# Fitting an antibody to the helical face of an A/B barrel protein

A helical surface on which nonpolar side chains lie among charged ones poses a problem of desolvation. A binder can gain by covering the former, but must compensate for the water it strips from the latter. Here that surface belonged to a stress-response A/B barrel domain-containing protein from Vibrio ishigakensis, and the binder was an antibody Fv. All structures and outcomes below were computational predictions, and none was tested experimentally.

Target sequence: MTIQHYVLFKLNDSVPSDEVARGMLPFVAKLSGIPGVLSATFSQNGFQRDGNFDLMLQVSLQDKSALETYIAHPIHKRFSAQIQPFIETKVKFDRVMG

Starting Fv: VH: EVQLEQSGAELMKPGASVKISCKATGYTFTNFLTEWIKQRPGHSLEWIGEILPADGDAYYNEKVKGKVTFTADASSNTAYMQLSSLTSEDSAVYYCARALIFILYWGQGTTLTVSS VL: DIELTQSPATLSVTPGDSVSLSCRASQSVYDFLHWYQQKSHESPRLLIKYADDLHSGIPSRFSGSGSGTDFTLSINSVETEDFGVYFCQQIKGMKQTFGGGTKLDIK

Predicted structure:
Amino acid sequence: MTIQHYVLFKLNDSVPSDEVARGMLPFVAKLSGIPGVLSATFSQNGFQRDGNFDLMLQVSLQDKSALETYIAHPIHKRFSAQIQPFIETKVKFDRVMG
Amino acid sequence: EVQLEQSGAELMKPGASVKISCKATGYTFTNFLTEWIKQRPGHSLEWIGEILPADGDAYYNEKVKGKVTFTADASSNTAYMQLSSLTSEDSAVYYCARALIFILYWGQGTTLTVSS
Amino acid sequence: DIELTQSPATLSVTPGDSVSLSCRASQSVYDFLHWYQQKSHESPRLLIKYADDLHSGIPSRFSGSGSGTDFTLSINSVETEDFGVYFCQQIKGMKQTFGGGTKLDIK
Repeated sequence: MTIQHYVLFKLNDSVPSDEVARGMLPFVAKLSGIPGVLSATFSQNGFQRDGNFDLMLQVSLQDKSALETYIAHPIHKRFSAQIQPFIETKVKFDRVMG
Repeated sequence: EVQLEQSGAELMKPGASVKISCKATGYTFTNFLTEWIKQRPGHSLEWIGEILPADGDAYYNEKVKGKVTFTADASSNTAYMQLSSLTSEDSAVYYCARALIFILYWGQGTTLTVSS
Repeated sequence: DIELTQSPATLSVTPGDSVSLSCRASQSVYDFLHWYQQKSHESPRLLIKYADDLHSGIPSRFSGSGSGTDFTLSINSVETEDFGVYFCQQIKGMKQTFGGGTKLDIK
């Protein structure tokens, strides 16, 4: 059972969100190297609408064990450390796929 | 404004240990990676590693394994790099830098001279 | 490790000349490459981020180009304050690496 792991970020005003998105690309590219990660995609919000967040990370994971490995992995920790200064709010959603 | 103030120049003998400090102001120290970079005279810049002060996680270039230890003190907003078993090859300018998505904001450098 | 090879090692020019500095990576780094200027006895200063993105406050006579393995820093009409050493840095790998530098000297 593959897992779709979503993280939506609402950013503070310290840096424009398109600059954060571009700057995070090297870190996103490294996430695919974590065992059990099938893909990682980082997207900017397409439209300014009330309630929309700014950025989305989508990670496809082989199974729940891969999710646990991903969360604890040094590559994921460095991704989190790099984006943390820009985050106002983040929310997570894990979808189990058949 | 972002400032990184490093401790002063050090003159050391081979075999000794030294601790270089890097005091941060103008940003939330615990939320950013602190990078350490070495530059020997006439050589390029060499990434030594980094520390995240919030949890003390440190990552080292394998070339400095056993030579270097990073620590951070959140109460004083200061990162430290300790070098042990000094040799003449450790003579260099050492920089700390705040990383913002690998965009570096550099300290002024600390010159270390190791001579017998 | 991802090696960065800069050429030439030294470039002697007269103010007003236009120059190009090369950085070549041992494997593709996409556009994850930065350029720094280091003047004598100073820490490095960021010029170009992500191969072609001019950093805020850097004069428009500086520009960057390239992707993958071949990158170029260009300076149109060199000014006296531009003399110094220029380094490239790759940020694709977990381990960051720097090029050997190009020294820009007055002729």

Numbering is sequential along each chain. Binder residues are labelled VH or VL, and unlabelled residues belong to the target. Each trial applied swaps to the best design so far, termed the parent. The first parent had no reliably predicted binding mode.

## 1. VH F102E, VL Y50E and VL D52E

Relative to the parent, VH F102E, VL Y50E and VL D52E seemed, in the model, to disfavor complex formation. They replaced aromatic rings in CDR-H3 and CDR-L2 with carboxylates and lengthened an existing acid. Neither design docked reliably, so contacts could not explain the decline.

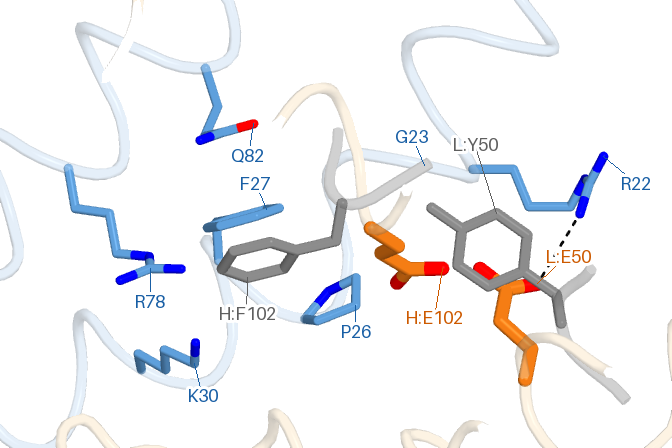
VH F102E and VL Y50E with R22, P26, F27 and R78, showing old side chains in gray, new ones in orange and target residues in blue. Each close-up shows one of several predicted models, with close polar atoms joined by dashes; the description keeps to bonds found in a majority of the models.

## 2. VH I101V, VL K92R and VL G93E

With VH I101V, VL K92R and VL G93E, the predicted hold on the target was weaker. CDR-H3 lost a little nonpolar bulk, while CDR-L3 exchanged one base for another and a flexible glycine for an acid. The placement remained uncertain, and the parent was kept.

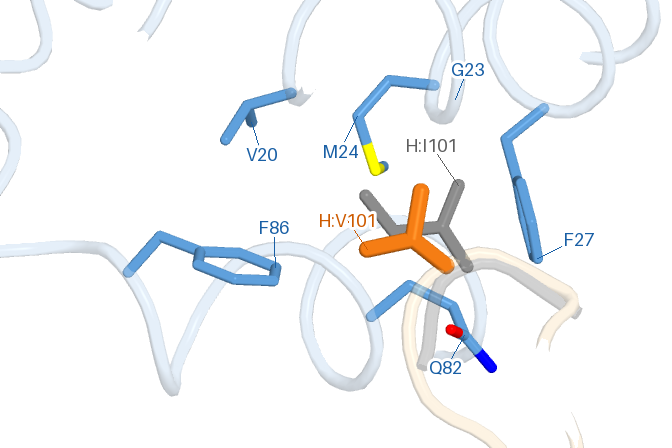
VH I101V with V20, G23, M24 and F86.

## 3. VH Y59Q, VH F102L and VL I91D

The computed effect of VH Y59Q, VH F102L and VL I91D was to weaken binding. The set removed aromatic rings from CDR-H2 and CDR-H3 and put a charge in place of a CDR-L3 isoleucine. Without a dependable complex, the cause could not be traced.

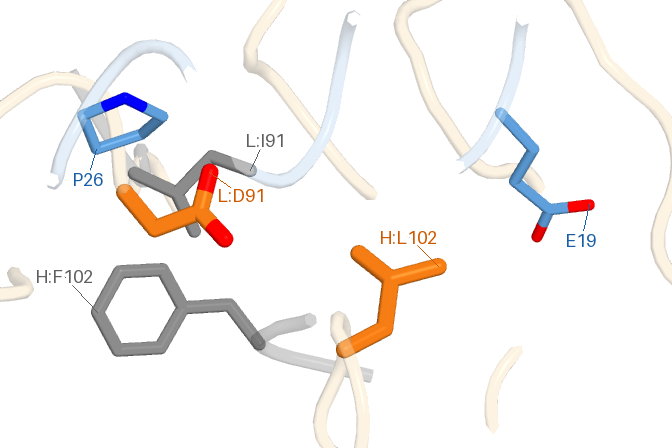
VH F102L and VL I91D with E19 and P26, the old binder superposed on the new pose.

## 4. VH E50R, VH I101N and VL D52L

According to the model, VH E50R, VH I101N and VL D52L probably lowered affinity. They reversed a charge in CDR-H2, made CDR-H3 more polar and removed an acid from CDR-L2. No credible interface emerged, and these swaps too were discarded.

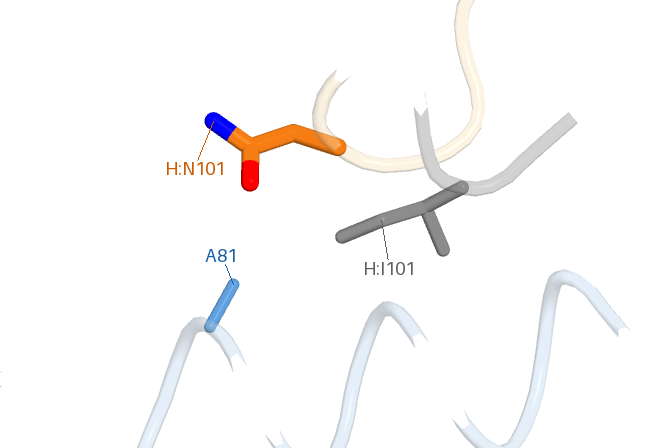
VH I101N with A81, the old binder superposed on the new pose.

## 5. VH L52Q, VH L100K and VH F102Q

For the binder carrying VH L52Q, L100K and F102Q, predicted association was on par with the parent. Hydrophobic residues in CDR-H2 and CDR-H3 became polar or charged, but a tie between two poorly placed designs said little about tolerance. The parent stayed.

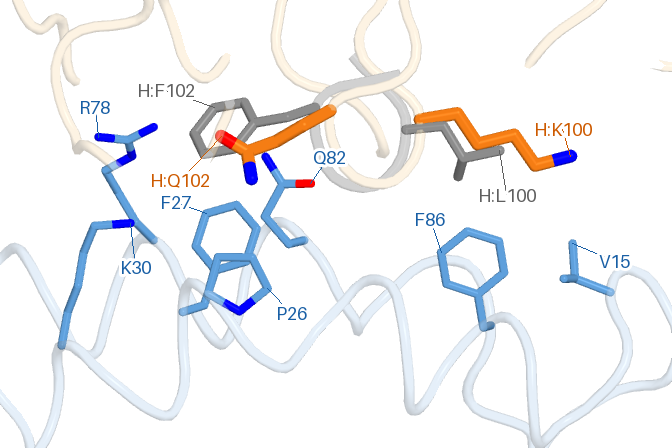
VH F102Q and VH L100K with F27, R78, Q82 and F86.

## 6. VH A99Y

Compared with the parent, VH A99Y was predicted to favor complex formation strongly. The Fv now adopted a defined position, with the new CDR-H3 tyrosine lying against F27 and forming a backbone hydrogen bond with Q82. Its ring presumably covered aromatic surface beyond the reach of alanine's methyl group, anchoring the loop. This variant became the parent.

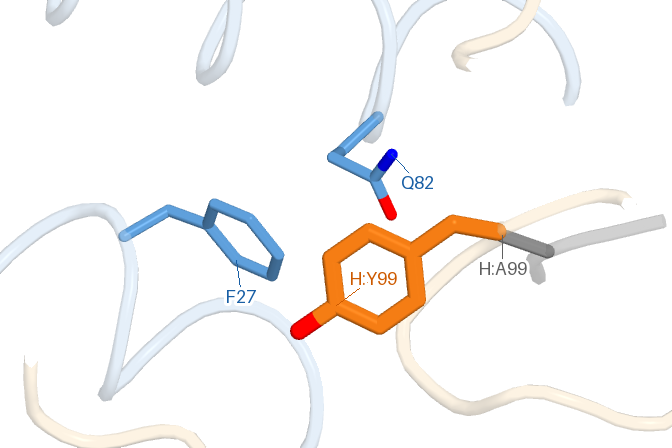
VH A99Y with F27 and Q82.

## 7. VH F32I and VH Y99K

In the VH F32I and Y99K variant, the modelled hold was far weaker. VH F32, in CDR-H1, had rested on P85, while VH Y99 had engaged F27 and Q82. With both rings gone, the Fv again had no reliable placement. Lysine was plausibly a poor substitute for the ring against F27, although the isoleucine may have contributed. Neither was retained.

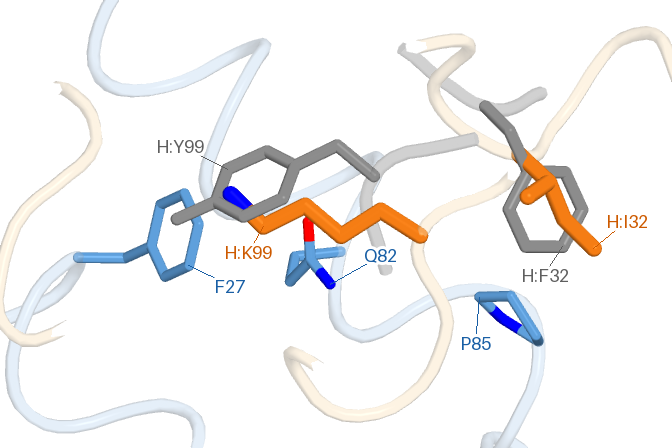
VH Y99K and VH F32I with F27, Q82 and P85.

## 8. VH L100N and VL I91L

VH L100N and VL I91L were computed to weaken binding greatly. In CDR-H3, VH L100 had contacted Q82, P85 and F86, whereas asparagine reached only F86, and the neighboring VH Y99 lost its backbone hydrogen bond with Q82. In CDR-L3, leucine at VL 91 kept the backbone hydrogen bond with K30 but left P26. Reduced nonpolar coverage by either chain could have been responsible, and the pair was dropped.

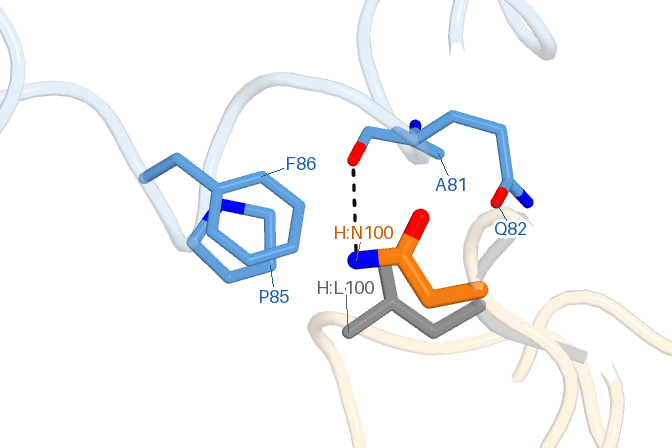
VH L100N with Q82, P85 and F86.

## 9. VL Y50F and VL I91Y

The model indicated that VL Y50F and VL I91Y probably reduced affinity. Phenylalanine at VL 50 preserved the packing against R22 and G23 and the backbone hydrogen bond with R22. Tyrosine at VL 91 reached F27 but gave up P26 and the bond with K30. Elsewhere, VL M94 left R78, and VL D53 approached the like-charged E19. These shifts suggested that the bulkier residue at VL 91 fitted poorly, though it was not tested alone. The parent was kept.

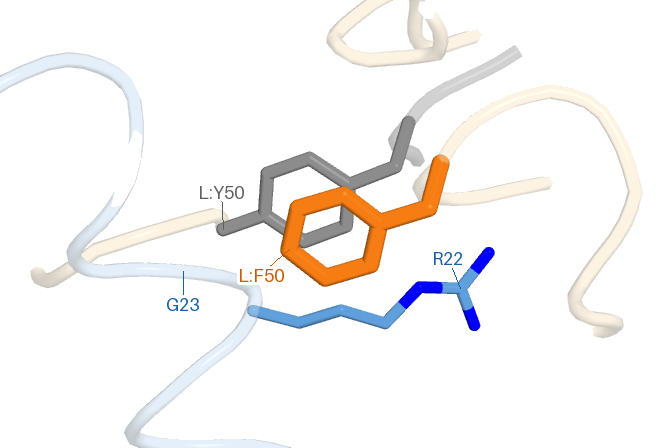
VL Y50F with R22 and G23.

## 10. VH I101L

With VH I101L, predicted association was less favorable than for the parent. Like isoleucine, leucine lay against G23, M24 and F86 and made a backbone hydrogen bond with Q82. VH F102 gained contact with G23, while VL M94 lost R78. These small differences did not clearly account for the decline, and the swap was not adopted here.

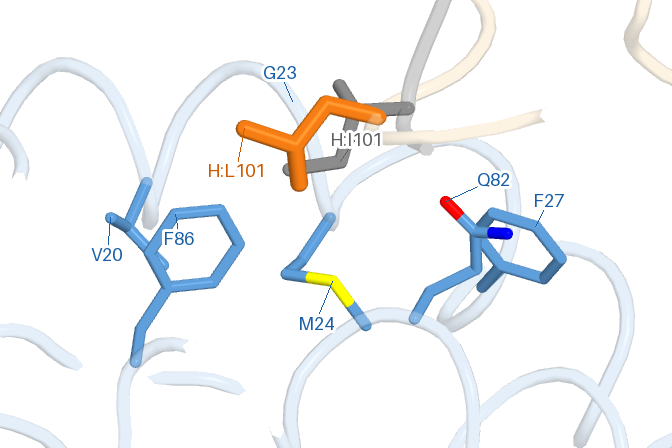
VH I101L with G23, M24, Q82 and F86.

## 11. VH Y59F, VH I101L and VH F102Y

Relative to the parent, VH Y59F, I101L and F102Y appeared in the prediction to favor the complex by a wide margin. VH F102 had lacked a consistent partner, but tyrosine hydrogen-bonded to E19, presumably through its added hydroxyl. VH 101 kept its contacts, VH 59 only grazed R78 with either ring, and VL F32 gained packing against A29.

Because VH I101L alone had been unfavorable, the gain evidently depended on one or both accompanying swaps. The bond to E19 was an attractive explanation, but was not isolated. All three swaps were carried forward.

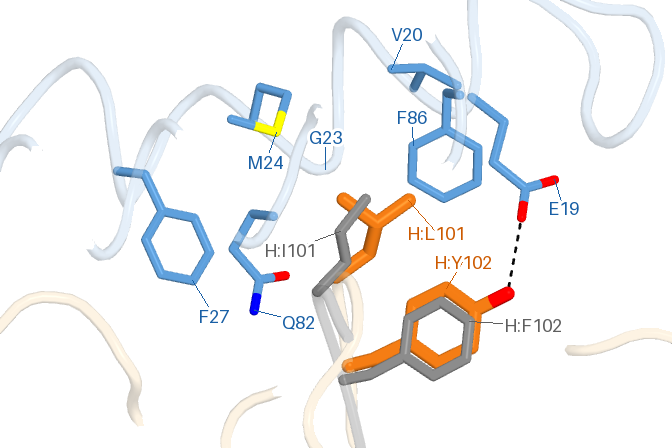
VH I101L and VH F102Y with E19, G23, M24 and F86.

## 12. VH D57S and VL I91V

In the variant with VH D57S and VL I91V, the computed hold was stronger. VH D57, in CDR-H2, had formed a salt bridge with R78. Serine instead hydrogen-bonded to R78, through both side-chain and backbone interactions, and touched P74. VH D55 took up a salt bridge with R78, VH L52 packed against that arginine, and VH L33 met F27.

Valine at VL 91 retained P26 and the bond with K30, although VL F32 left A29 and VL M94 left R78. The smaller serine may have let CDR-H2 settle closer, but the two contributions could not be separated. Both swaps entered the parent.

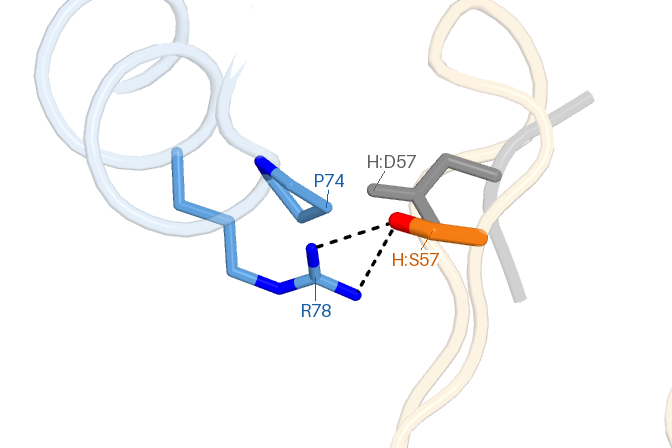
VH D57S with P74 and R78.

## 13. VH L52I

The predicted effect of VH L52I was to weaken binding. Leucine had lain against R78 and A81, whereas isoleucine met K77 and R78. VH D55 lost its packing on K77 and its salt bridge with R78, and VH S57 left P74. Branching nearer the backbone may have displaced the CDR-H2 loop, and leucine was retained.

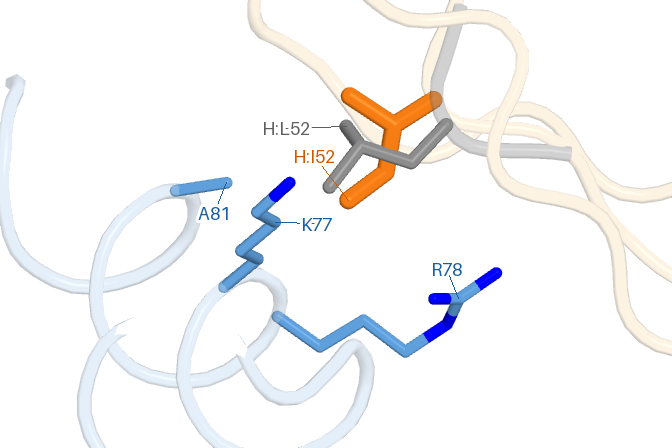
VH L52I with K77, R78 and A81.

## 14. VH D55E

By the model's estimate, VH D55E probably left affinity unaltered. Aspartate had packed against P74 and K77 and paired with both K77 and R78, while the longer glutamate kept only its packing and salt bridge with K77. The bridge from this position to R78 therefore seemed dispensable, and was unlikely by itself to explain the preceding trial. The parent stayed.

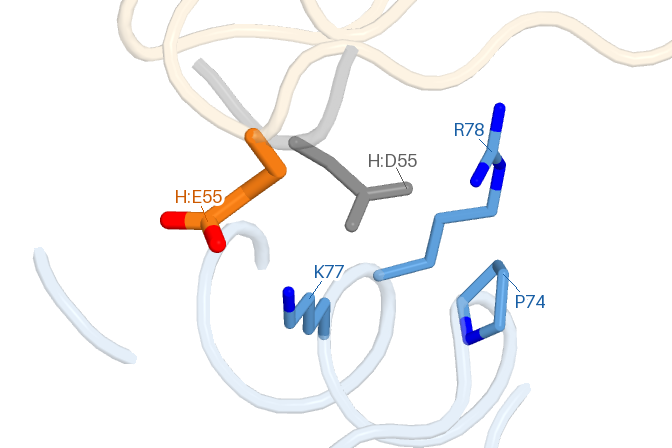
VH D55E with P74, K77 and R78.

## 15. VH L101F

For the binder carrying VH L101F, modelled association was strongly disfavored relative to the parent. Phenylalanine still touched V20, G23, M24 and F86, but the backbone hydrogen bond with Q82 disappeared. VH L52 lost R78, and VH D55 lost its K77 packing and R78 salt bridge, while VL G93 gained a backbone hydrogen bond with K30. The ring was probably too large for this niche and shifted the Fv, so it was rejected.

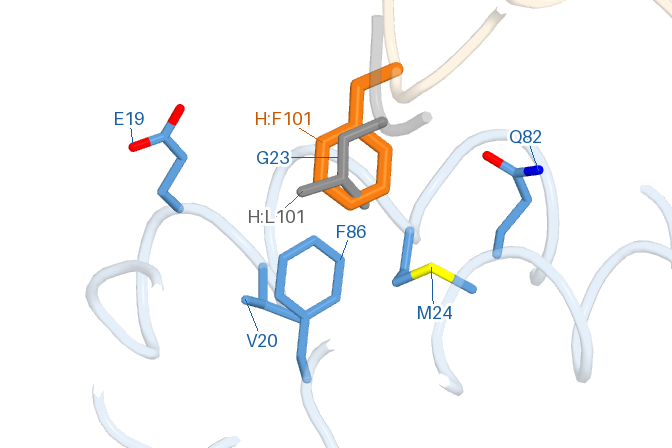
VH L101F with V20, G23, M24, Q82 and F86.

## The resulting design and the preferences of the site

The best design came from trial 12 and carried VH D57S, Y59F, A99Y, I101L and F102Y, together with VL I91V. Its interface was modelled with confidence, and its predicted binding far exceeded that of the starting Fv.

Final Fv: VH: EVQLEQSGAELMKPGASVKISCKATGYTFTNFLTEWIKQRPGHSLEWIGEILPADGSAFYNEKVKGKVTFTADASSNTAYMQLSSLTSEDSAVYYCARYLLYILYWGQGTTLTVSS VL: DIELTQSPATLSVTPGDSVSLSCRASQSVYDFLHWYQQKSHESPRLLIKYADDLHSGIPSRFSGSGSGTDFTLSINSVETEDFGVYFCQQVKGMKQTFGGGTKLDIK

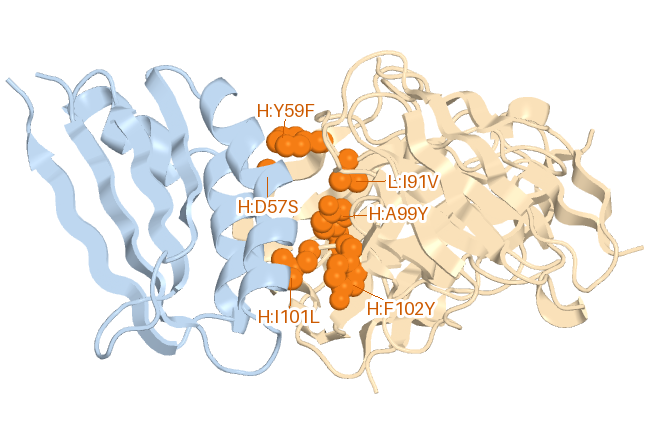
The final complex, with the target in pale blue, the binder in pale orange and side chains that differ from the start as orange spheres.

The predictions favored a largely nonpolar CDR-H3 at the center of the interface. Tyrosine at VH 99, against F27, was the one individually demonstrated improvement. Beside it, they favored leucine at VH 100 over P85 and F86, and an aliphatic residue at VH 101 near M24, with backbone hydrogen bonds to Q82 preserved. Around this core, the preferred design placed tyrosine at VH 102 toward E19, leucine at VH 52 and serine at VH 57 against R78, and valine at VL 91 on P26. Either acid served at VH 55, opposite K77. VH F32 on P85, VL Y50 near G23, and the salt bridges from VH E50 to R78 and from VL D31 and VL D52 to R22 also contributed contacts, but were never tested singly.

The predictions argued against phenylalanine at VH 101 and isoleucine at VH 52. Less conclusively, since these came with other swaps, they also discouraged lysine at VH 99, asparagine at VH 100, and leucine or tyrosine at VL 91.